Nanobody design against a C1q domain-containing protein

The target is a C1q domain-containing protein from Oryzias, possibly a single domain of it: MEKIVLVLMLGCCFCVAENNDKGCQNSGSSSSGDICCFITIAQTVGALGEKVANMADEITLLETRLQNTDREVLELRSLIGGTPQVAFSAALRDSGSGNIGPFTTSTPLKYKRIFSNYGDCYNPSTGIFTATVNGMYFFRFSMLNNVDPIPKSGVSLKKNDQRLTSVWDTSGTDSHDIGSNAAVIPLKVGDNVYVELQENMLVFDDYMNYNSFSGFLLFPL

The starting nanobody, numbered sequentially like the target, is: DVQLVESGGGLVQAGGSLRLSCAASGFTFSDYGMYWGRQAPGKGREWVSDIDNEDDDTYYASSVKGRFTISRDNAKNTLYLQMNNLKPEDTALYYCVKAPDSSDGRLKSVWGQGTQVTVSS

The predicted pose of the binder on its target:
Amino acid sequence: MEKIVLVLMLGCCFCVAENNDKGCQNSGSSSSGDICCFITIAQTVGALGEKVANMADEITLLETRLQNTDREVLELRSLIGGTPQVAFSAALRDSGSGNIGPFTTSTPLKYKRIFSNYGDCYNPSTGIFTATVNGMYFFRFSMLNNVDPIPKSGVSLKKNDQRLTSVWDTSGTDSHDIGSNAAVIPLKVGDNVYVELQENMLVFDDYMNYNSFSGFLLFPL
Amino acid sequence: DVQLVESGGGLVQAGGSLRLSCAASGFTFSDYGMYWGRQAPGKGREWVSDIDNEDDDTYYASSVKGRFTISRDNAKNTLYLQMNNLKPEDTALYYCVKAPDSSDGRLKSVWGQGTQVTVSS
Repeated sequence: MEKIVLVLMLGCCFCVAENNDKGCQNSGSSSSGDICCFITIAQTVGALGEKVANMADEITLLETRLQNTDREVLELRSLIGGTPQVAFSAALRDSGSGNIGPFTTSTPLKYKRIFSNYGDCYNPSTGIFTATVNGMYFFRFSMLNNVDPIPKSGVSLKKNDQRLTSVWDTSGTDSHDIGSNAAVIPLKVGDNVYVELQENMLVFDDYMNYNSFSGFLLFPL
Repeated sequence: DVQLVESGGGLVQAGGSLRLSCAASGFTFSDYGMYWGRQAPGKGREWVSDIDNEDDDTYYASSVKGRFTISRDNAKNTLYLQMNNLKPEDTALYYCVKAPDSSDGRLKSVWGQGTQVTVSS
């Protein structure tokens, strides 16, 4: 603002130099110097007006983009803060060492050592995960077979009464082997997920937590 | 050194009872699951009954369920098997077994020398 006014005044001083012909080319009278200065000022003012109009358009565009960005940030923050958080991880033994089973009927394993149980959907007293949110869930489990007295281990991940996937080891080897399996499944509120030990079979565990059951909500549906 | 010494075996008539004992030493008894195994003449080893260390949960083979009772006394470091209504097919060498752990990296159960049970018809 101040620099622009100064440039215009200097331009007028060259054109409006009164009673002195040294500032203007082809100036026969003072009226020609006045017209030259006025045209220069008018052109400069017009150019500034155009720049200001363009800057106003850019500001308007940027304000619209900022408002849209602010809306998107608020939606993302609401999704993160409002998204149910369900996750658990547990191991079979809280203490000691030995086999679990056998049972005369297929029986849910109780994973008693809790590493995490966010949302409290896993019950260590029953070994059952119960969904509190409709959604897509991930589950993983691992099994260490027993060797003594009978090398016979088998577990299955179940949704309610439906078997989904299994880990099985009946090869009769002299050493313990570990296996794992996983499923990604939709659940409704009240659906149960658990790991079931096959009837007349055993699994082995100790403080190393070889047998585990874990899961989490991927996204609500 | 882990030592498991079984006692209480013997000759009994069908329908009779015996109580087996296993004295354990060389480890912290209360930290381990314990079980009874048996081996009948000409057969492989068979699992009989388990007792857990944490909750004293008990488990039985179908052939002995309702007739045998496993128990433990952690203060005396002793495992028991009460055998009732014995049948000739229960004739076997009965073993006390300590569950393994990962501390030595072997994961092998320890078996006692066994006590003979003979059931006559």

All structures and effects on binding described here are computed, not measured.

Pro100Gln, in the binder's CDR3, appears detrimental to predicted binding. The proline rests against target Phe204 and makes a backbone hydrogen bond to target Ser97. The glutamine variant cannot be placed reliably, so its contacts are unknown, though losing the rigid ring may loosen the loop. The starting design remains the baseline.

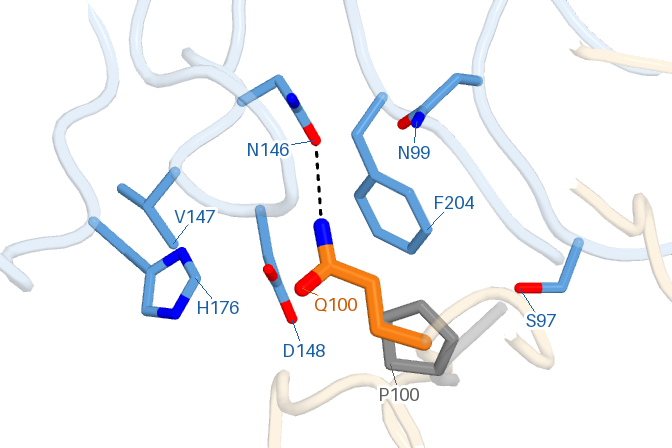
Pro100Gln near target Ser97, His176 and Phe204, with the old side chain gray, the new one orange and target residues blue. These views use one predicted model apiece and draw its polar contacts as dashes; the text goes by what most predictions agree on, which may be fewer bonds.

The binder with Tyr59Thr, in CDR2, is expected to bind less avidly than the baseline. Tyrosine lies against target Gly101, Pro102 and Phe103, a surface that suits an aromatic ring. Threonine is probably too small to cover it, although there is no dependable model to confirm this.

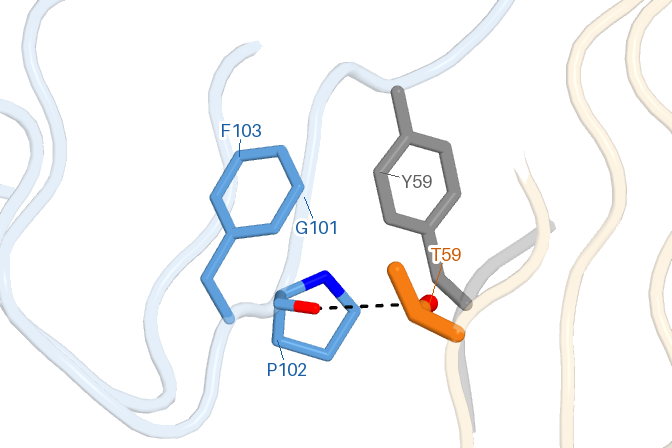
Tyr59Thr beside target Gly101, Pro102 and Phe103.

For Asp31His+Asn53Leu, the prediction is a tighter binder, and it becomes the baseline. Position 31, in CDR1, keeps its backbone hydrogen bond with target Ser97. Position 53, in CDR2, trades a hydrogen bond to target Arg93 for packing against target Gly96, while binder Asp55 loses its salt bridge to target Lys112. Nonpolar contact over the glycine may outweigh the polar losses, but neither swap can be credited alone.

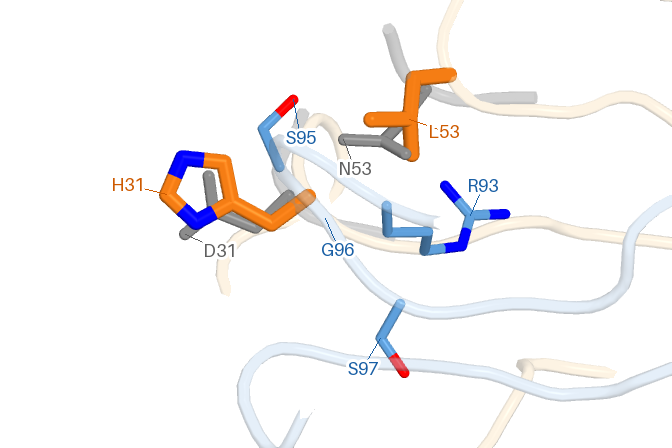
Asp31His+Asn53Leu with target Arg93, Ser95, Gly96 and Ser97.

Leu53Asp+Asp101Glu appears severely detrimental to modelled binding and is dropped. It puts a charge where leucine meets target Gly96 and lengthens the CDR3 residue lying against target Asp206 and Tyr207. No trustworthy complex emerges, and either swap could be responsible.

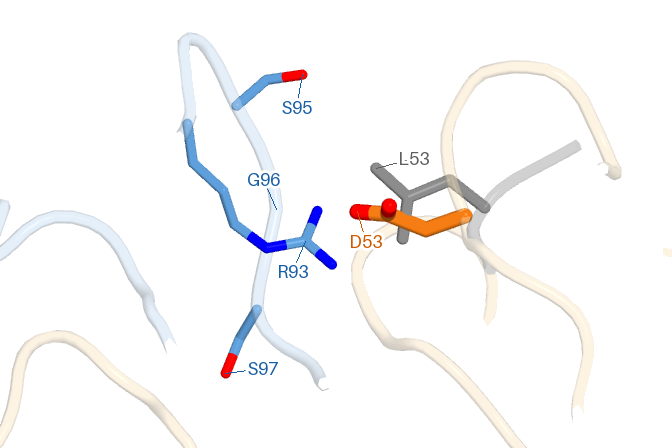
Leu53Asp, overlaid on the earlier design's pose, near target Arg93, Gly96 and Ser97.

With Tyr32Ser, in CDR1, the binder is predicted to bind far less avidly than the baseline. The tyrosine presses against target Ser97, whose backbone pairs with binder residues 31 and 33. The variant's placement is uncertain, but a small serine plausibly leaves that pairing unsupported.

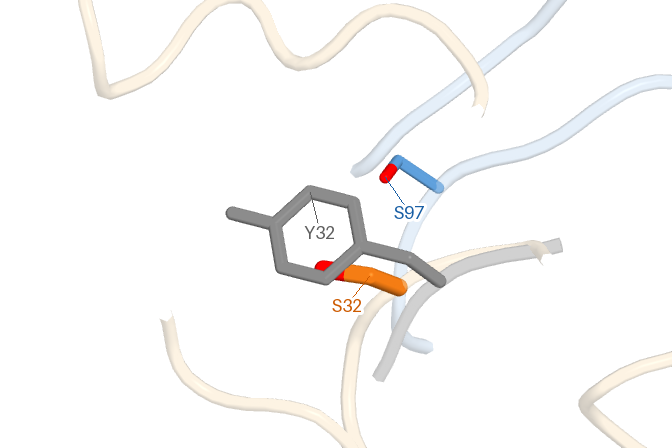
Tyr32Ser next to target Ser97.

Tyr35Leu+Pro100Ile gives a much looser binder than the baseline in the calculations. Tyr35, in CDR1, contacts target Asp148 and Pro149, while Pro100 engages target Ser97 and Phe204. Both rings give way to branched aliphatic side chains, and with no reliable structure the loss cannot be apportioned.

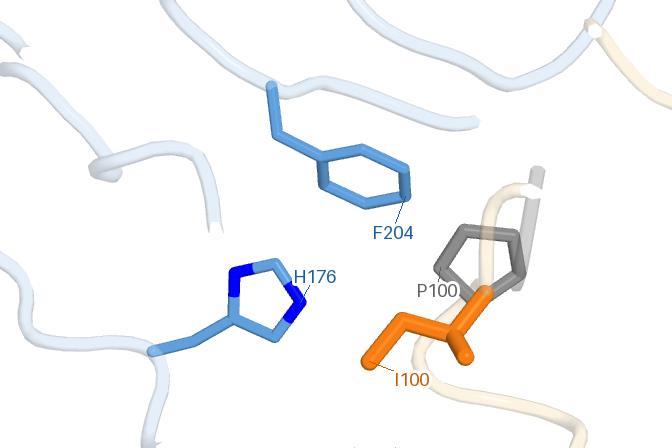
The Pro100Ile swap with target His176 and Phe204.

Pro100Glu appears strongly detrimental to predicted binding. Glutamate keeps the contacts with target Ser97 and Phe204, and adds packing and a hydrogen bond to target His176. However, its carboxylate sits close to target Asp148, and binder Leu107 loses its backbone hydrogen bond to that histidine. Charge repulsion may compound the cost of losing proline, and the baseline stands.

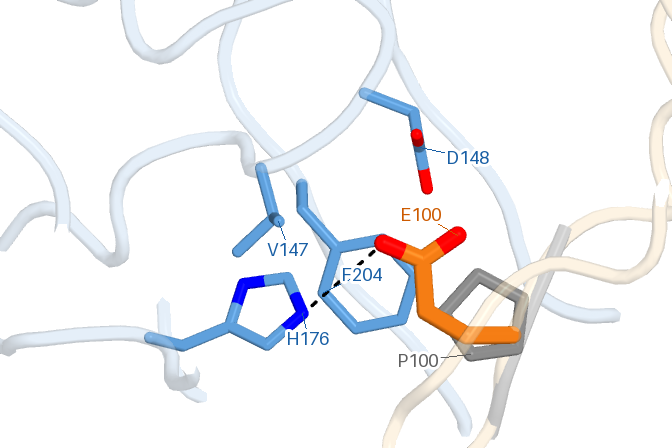
Pro100Glu among target Asp148, His176 and Phe204.

The binder with Tyr35Trp is expected to bind more avidly than the baseline, and the swap is carried forward. Tryptophan lies against target Asp148 and Pro149, as tyrosine does. New hydrogen bonds form elsewhere, from binder Asp50 to target Asn99 and from binder Trp111 to target Asp148. The broader ring may seat this target loop better against the nanobody.

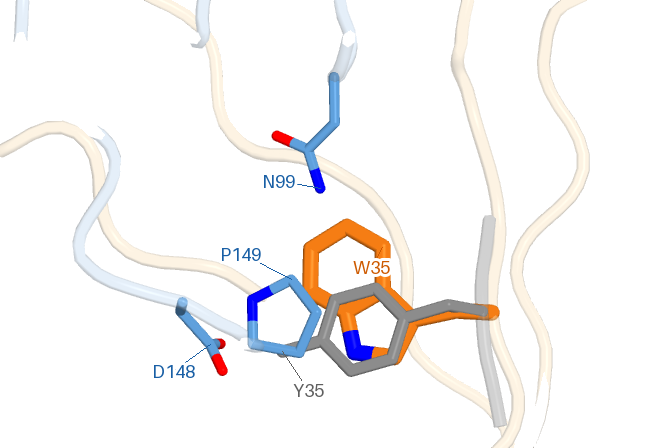
Tyr35Trp with target Asn99, Asp148 and Pro149.

For Asp101Glu alone, the computed outcome is a looser binder than the baseline. Aspartate fits against target Asp206, whereas glutamate only grazes target Ser97, Phe204, Asp206 and Tyr207. Binder Ser102 also loses its packing against target Tyr207. Since the charge is unchanged, the extra length probably disturbs the fit of CDR3.

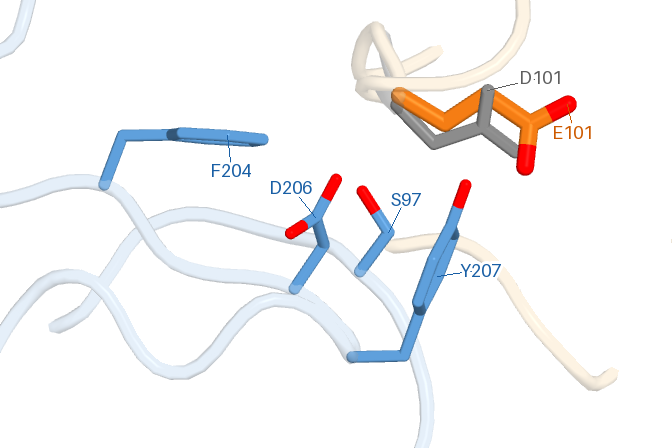
Asp101Glu near target Ser97, Phe204, Asp206 and Tyr207.

Pro100Ile+Arg106Ser, both in CDR3, appears highly detrimental to modelled binding. Arg106 only brushes target His176, whereas Pro100 holds target Ser97 and Phe204. That makes the proline swap the likelier cause, but the swaps come together and the complex is too uncertain to interpret.

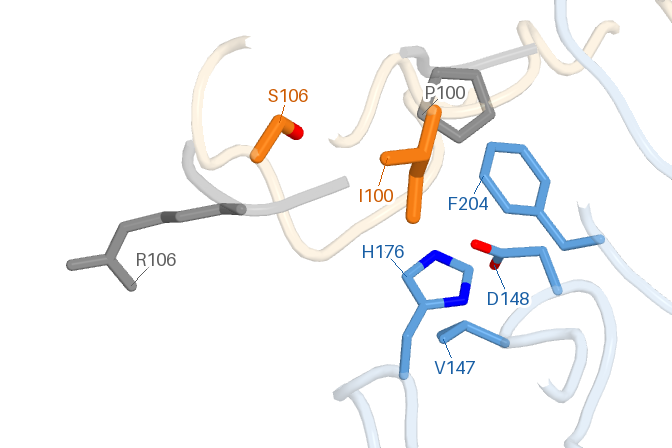
Pro100Ile+Arg106Ser with target Asp148, His176 and Phe204.

With Asp50Ser, in CDR2, the binder is predicted to bind more avidly, and it becomes the baseline. The hydrogen bond to target Asn99 disappears and serine scarcely reaches target Pro149, while binder Ser109 gains packing against target Asp148. The direct contacts do not explain the gain. Burying a carboxylate may cost more than its hydrogen bond repays.

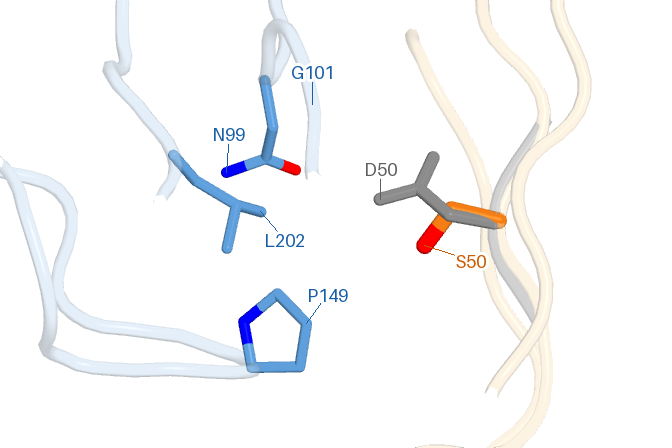
Asp50Ser near target Asn99, Gly101 and Pro149.

Gly33Trp, in CDR1, comes out on par with the baseline in predicted affinity and is not kept. The backbone bond with target Ser97 survives, and the new ring lies against target Gly98, Asn99 and Pro149. Binder Asp101 also gains contact with target Tyr207. Meanwhile, target Asp148 loses its packing with binder Ser109 and its hydrogen bond with binder Trp111, so gains and losses seem to cancel.

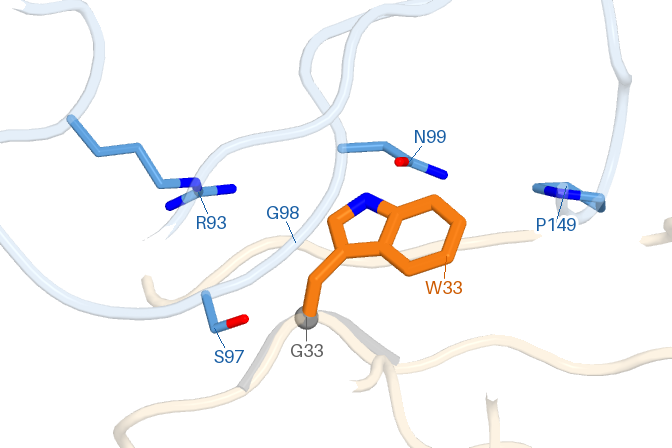
Gly33Trp with target Ser97, Gly98, Asn99 and Pro149.

Leu53Tyr+Ser102Glu appears very detrimental to computed binding. In the baseline, Leu53 covers target Gly96, and Ser102 in CDR3 hydrogen bonds to target Asp206 and Tyr210 while touching target Tyr207. The variant has no credible binding geometry. Glutamate could crowd that site and repel the aspartate, but the bulkier residue at 53 may also contribute.

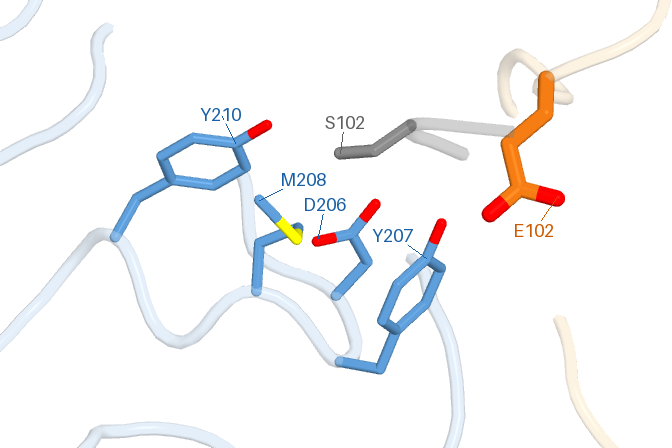
Ser102Glu, overlaid on the earlier design's pose, near target Asp206, Tyr207 and Tyr210.

The binder with His31Asp+Pro100Gln is expected to bind far less avidly than the baseline. Both positions keep their backbone bonds to target Ser97, and glutamine still touches target Phe204 while adding a hydrogen bond to target His176. The losses lie elsewhere: binder Ser102 no longer rests on target Tyr207, binder Leu107 leaves target Phe204, and binder Trp111 loses its bond to target Asp148. This suggests a shifted CDR3, although the reversion at 31 may share the blame.

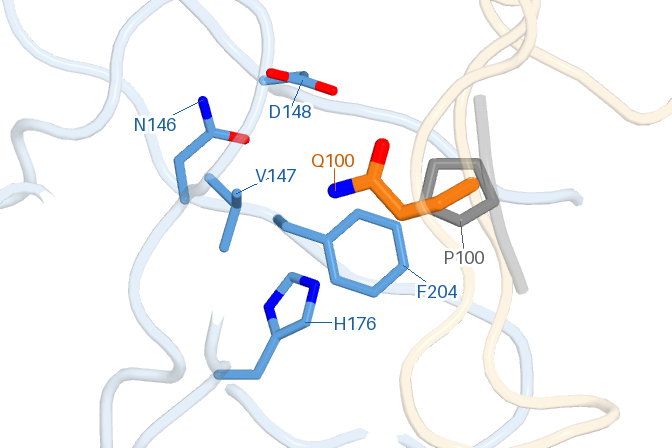
The Pro100Gln swap among target Asp148, His176 and Phe204.

For Pro100Ile alone, the prediction is a much looser binder than the baseline. Isoleucine keeps the contacts with target Ser97 and Phe204 and adds packing against target His176. Yet binder Ser102, Leu107 and Trp111 lose the same contacts as in the preceding variant, and binder Asp101 now sits close to the like charge of target Asp206. Since nonpolar, polar and charged replacements all fare worse, proline probably matters for the shape it gives the loop.

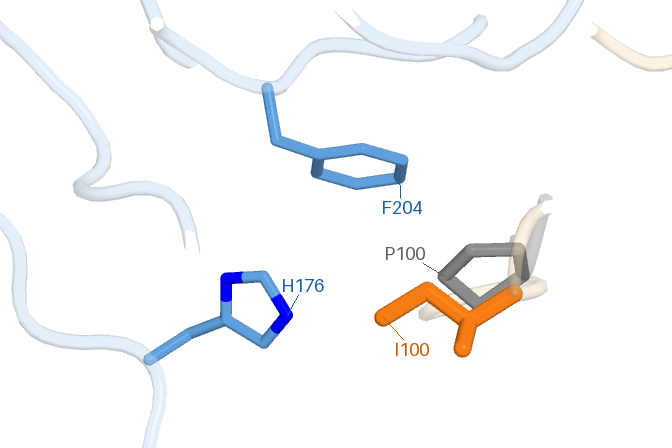
Pro100Ile beside target His176 and Phe204.

The best design carries Asp31His+Tyr35Trp+Asp50Ser+Asn53Leu. Its interface is modelled with confidence, and it is predicted to bind far better than the start. Its sequence is: DVQLVESGGGLVQAGGSLRLSCAASGFTFSHYGMWWGRQAPGKGREWVSSIDLEDDDTYYASSVKGRFTISRDNAKNTLYLQMNNLKPEDTALYYCVKAPDSSDGRLKSVWGQGTQVTVSS

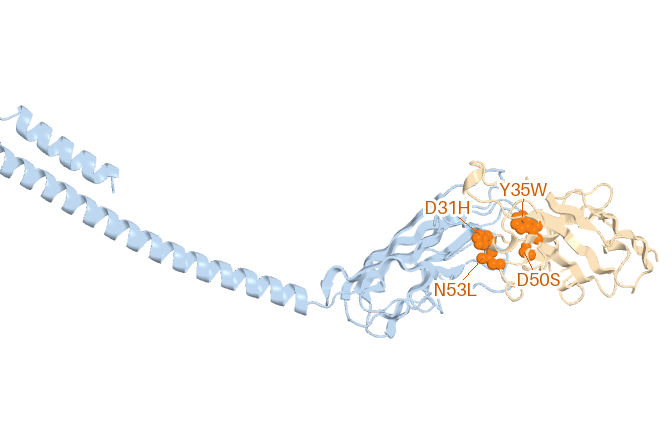
The final complex, with the target pale blue, the binder pale orange and side chains that differ from the start as orange spheres.

The predictions favor a binder that holds target Ser97 through the backbone of residues 31, 33 and 100, with Tyr32 alongside. They also favor aromatic rings over the target's proline-bearing loops: binder Trp35 against target Asp148 and Pro149, framework Trp47 against target Pro102, Pro149 and Ile150, and binder Tyr59 against target Gly101 to Phe103. A small neutral serine is preferred to aspartate at binder position 50. His31 and Leu53 are favored as a pair, with binder Asp52 keeping its salt bridge to target Arg93.

In CDR3, the predictions favor a rigid Pro100 against target Phe204, a short Asp101, and a small Ser102 bonding to target Asp206 and Tyr210. That arrangement leaves binder Leu107 on target His176 and Phe204, and binder Ser109 and Trp111 bonded to target Asp148. The models argue against replacing Pro100, shrinking Tyr32 or Tyr59, lengthening Asp101 and, more tentatively, adding acidic side chains near target Asp148 or Asp206. Extra contacts at one position bring no predicted gain in the variants that disturb this CDR3 arrangement.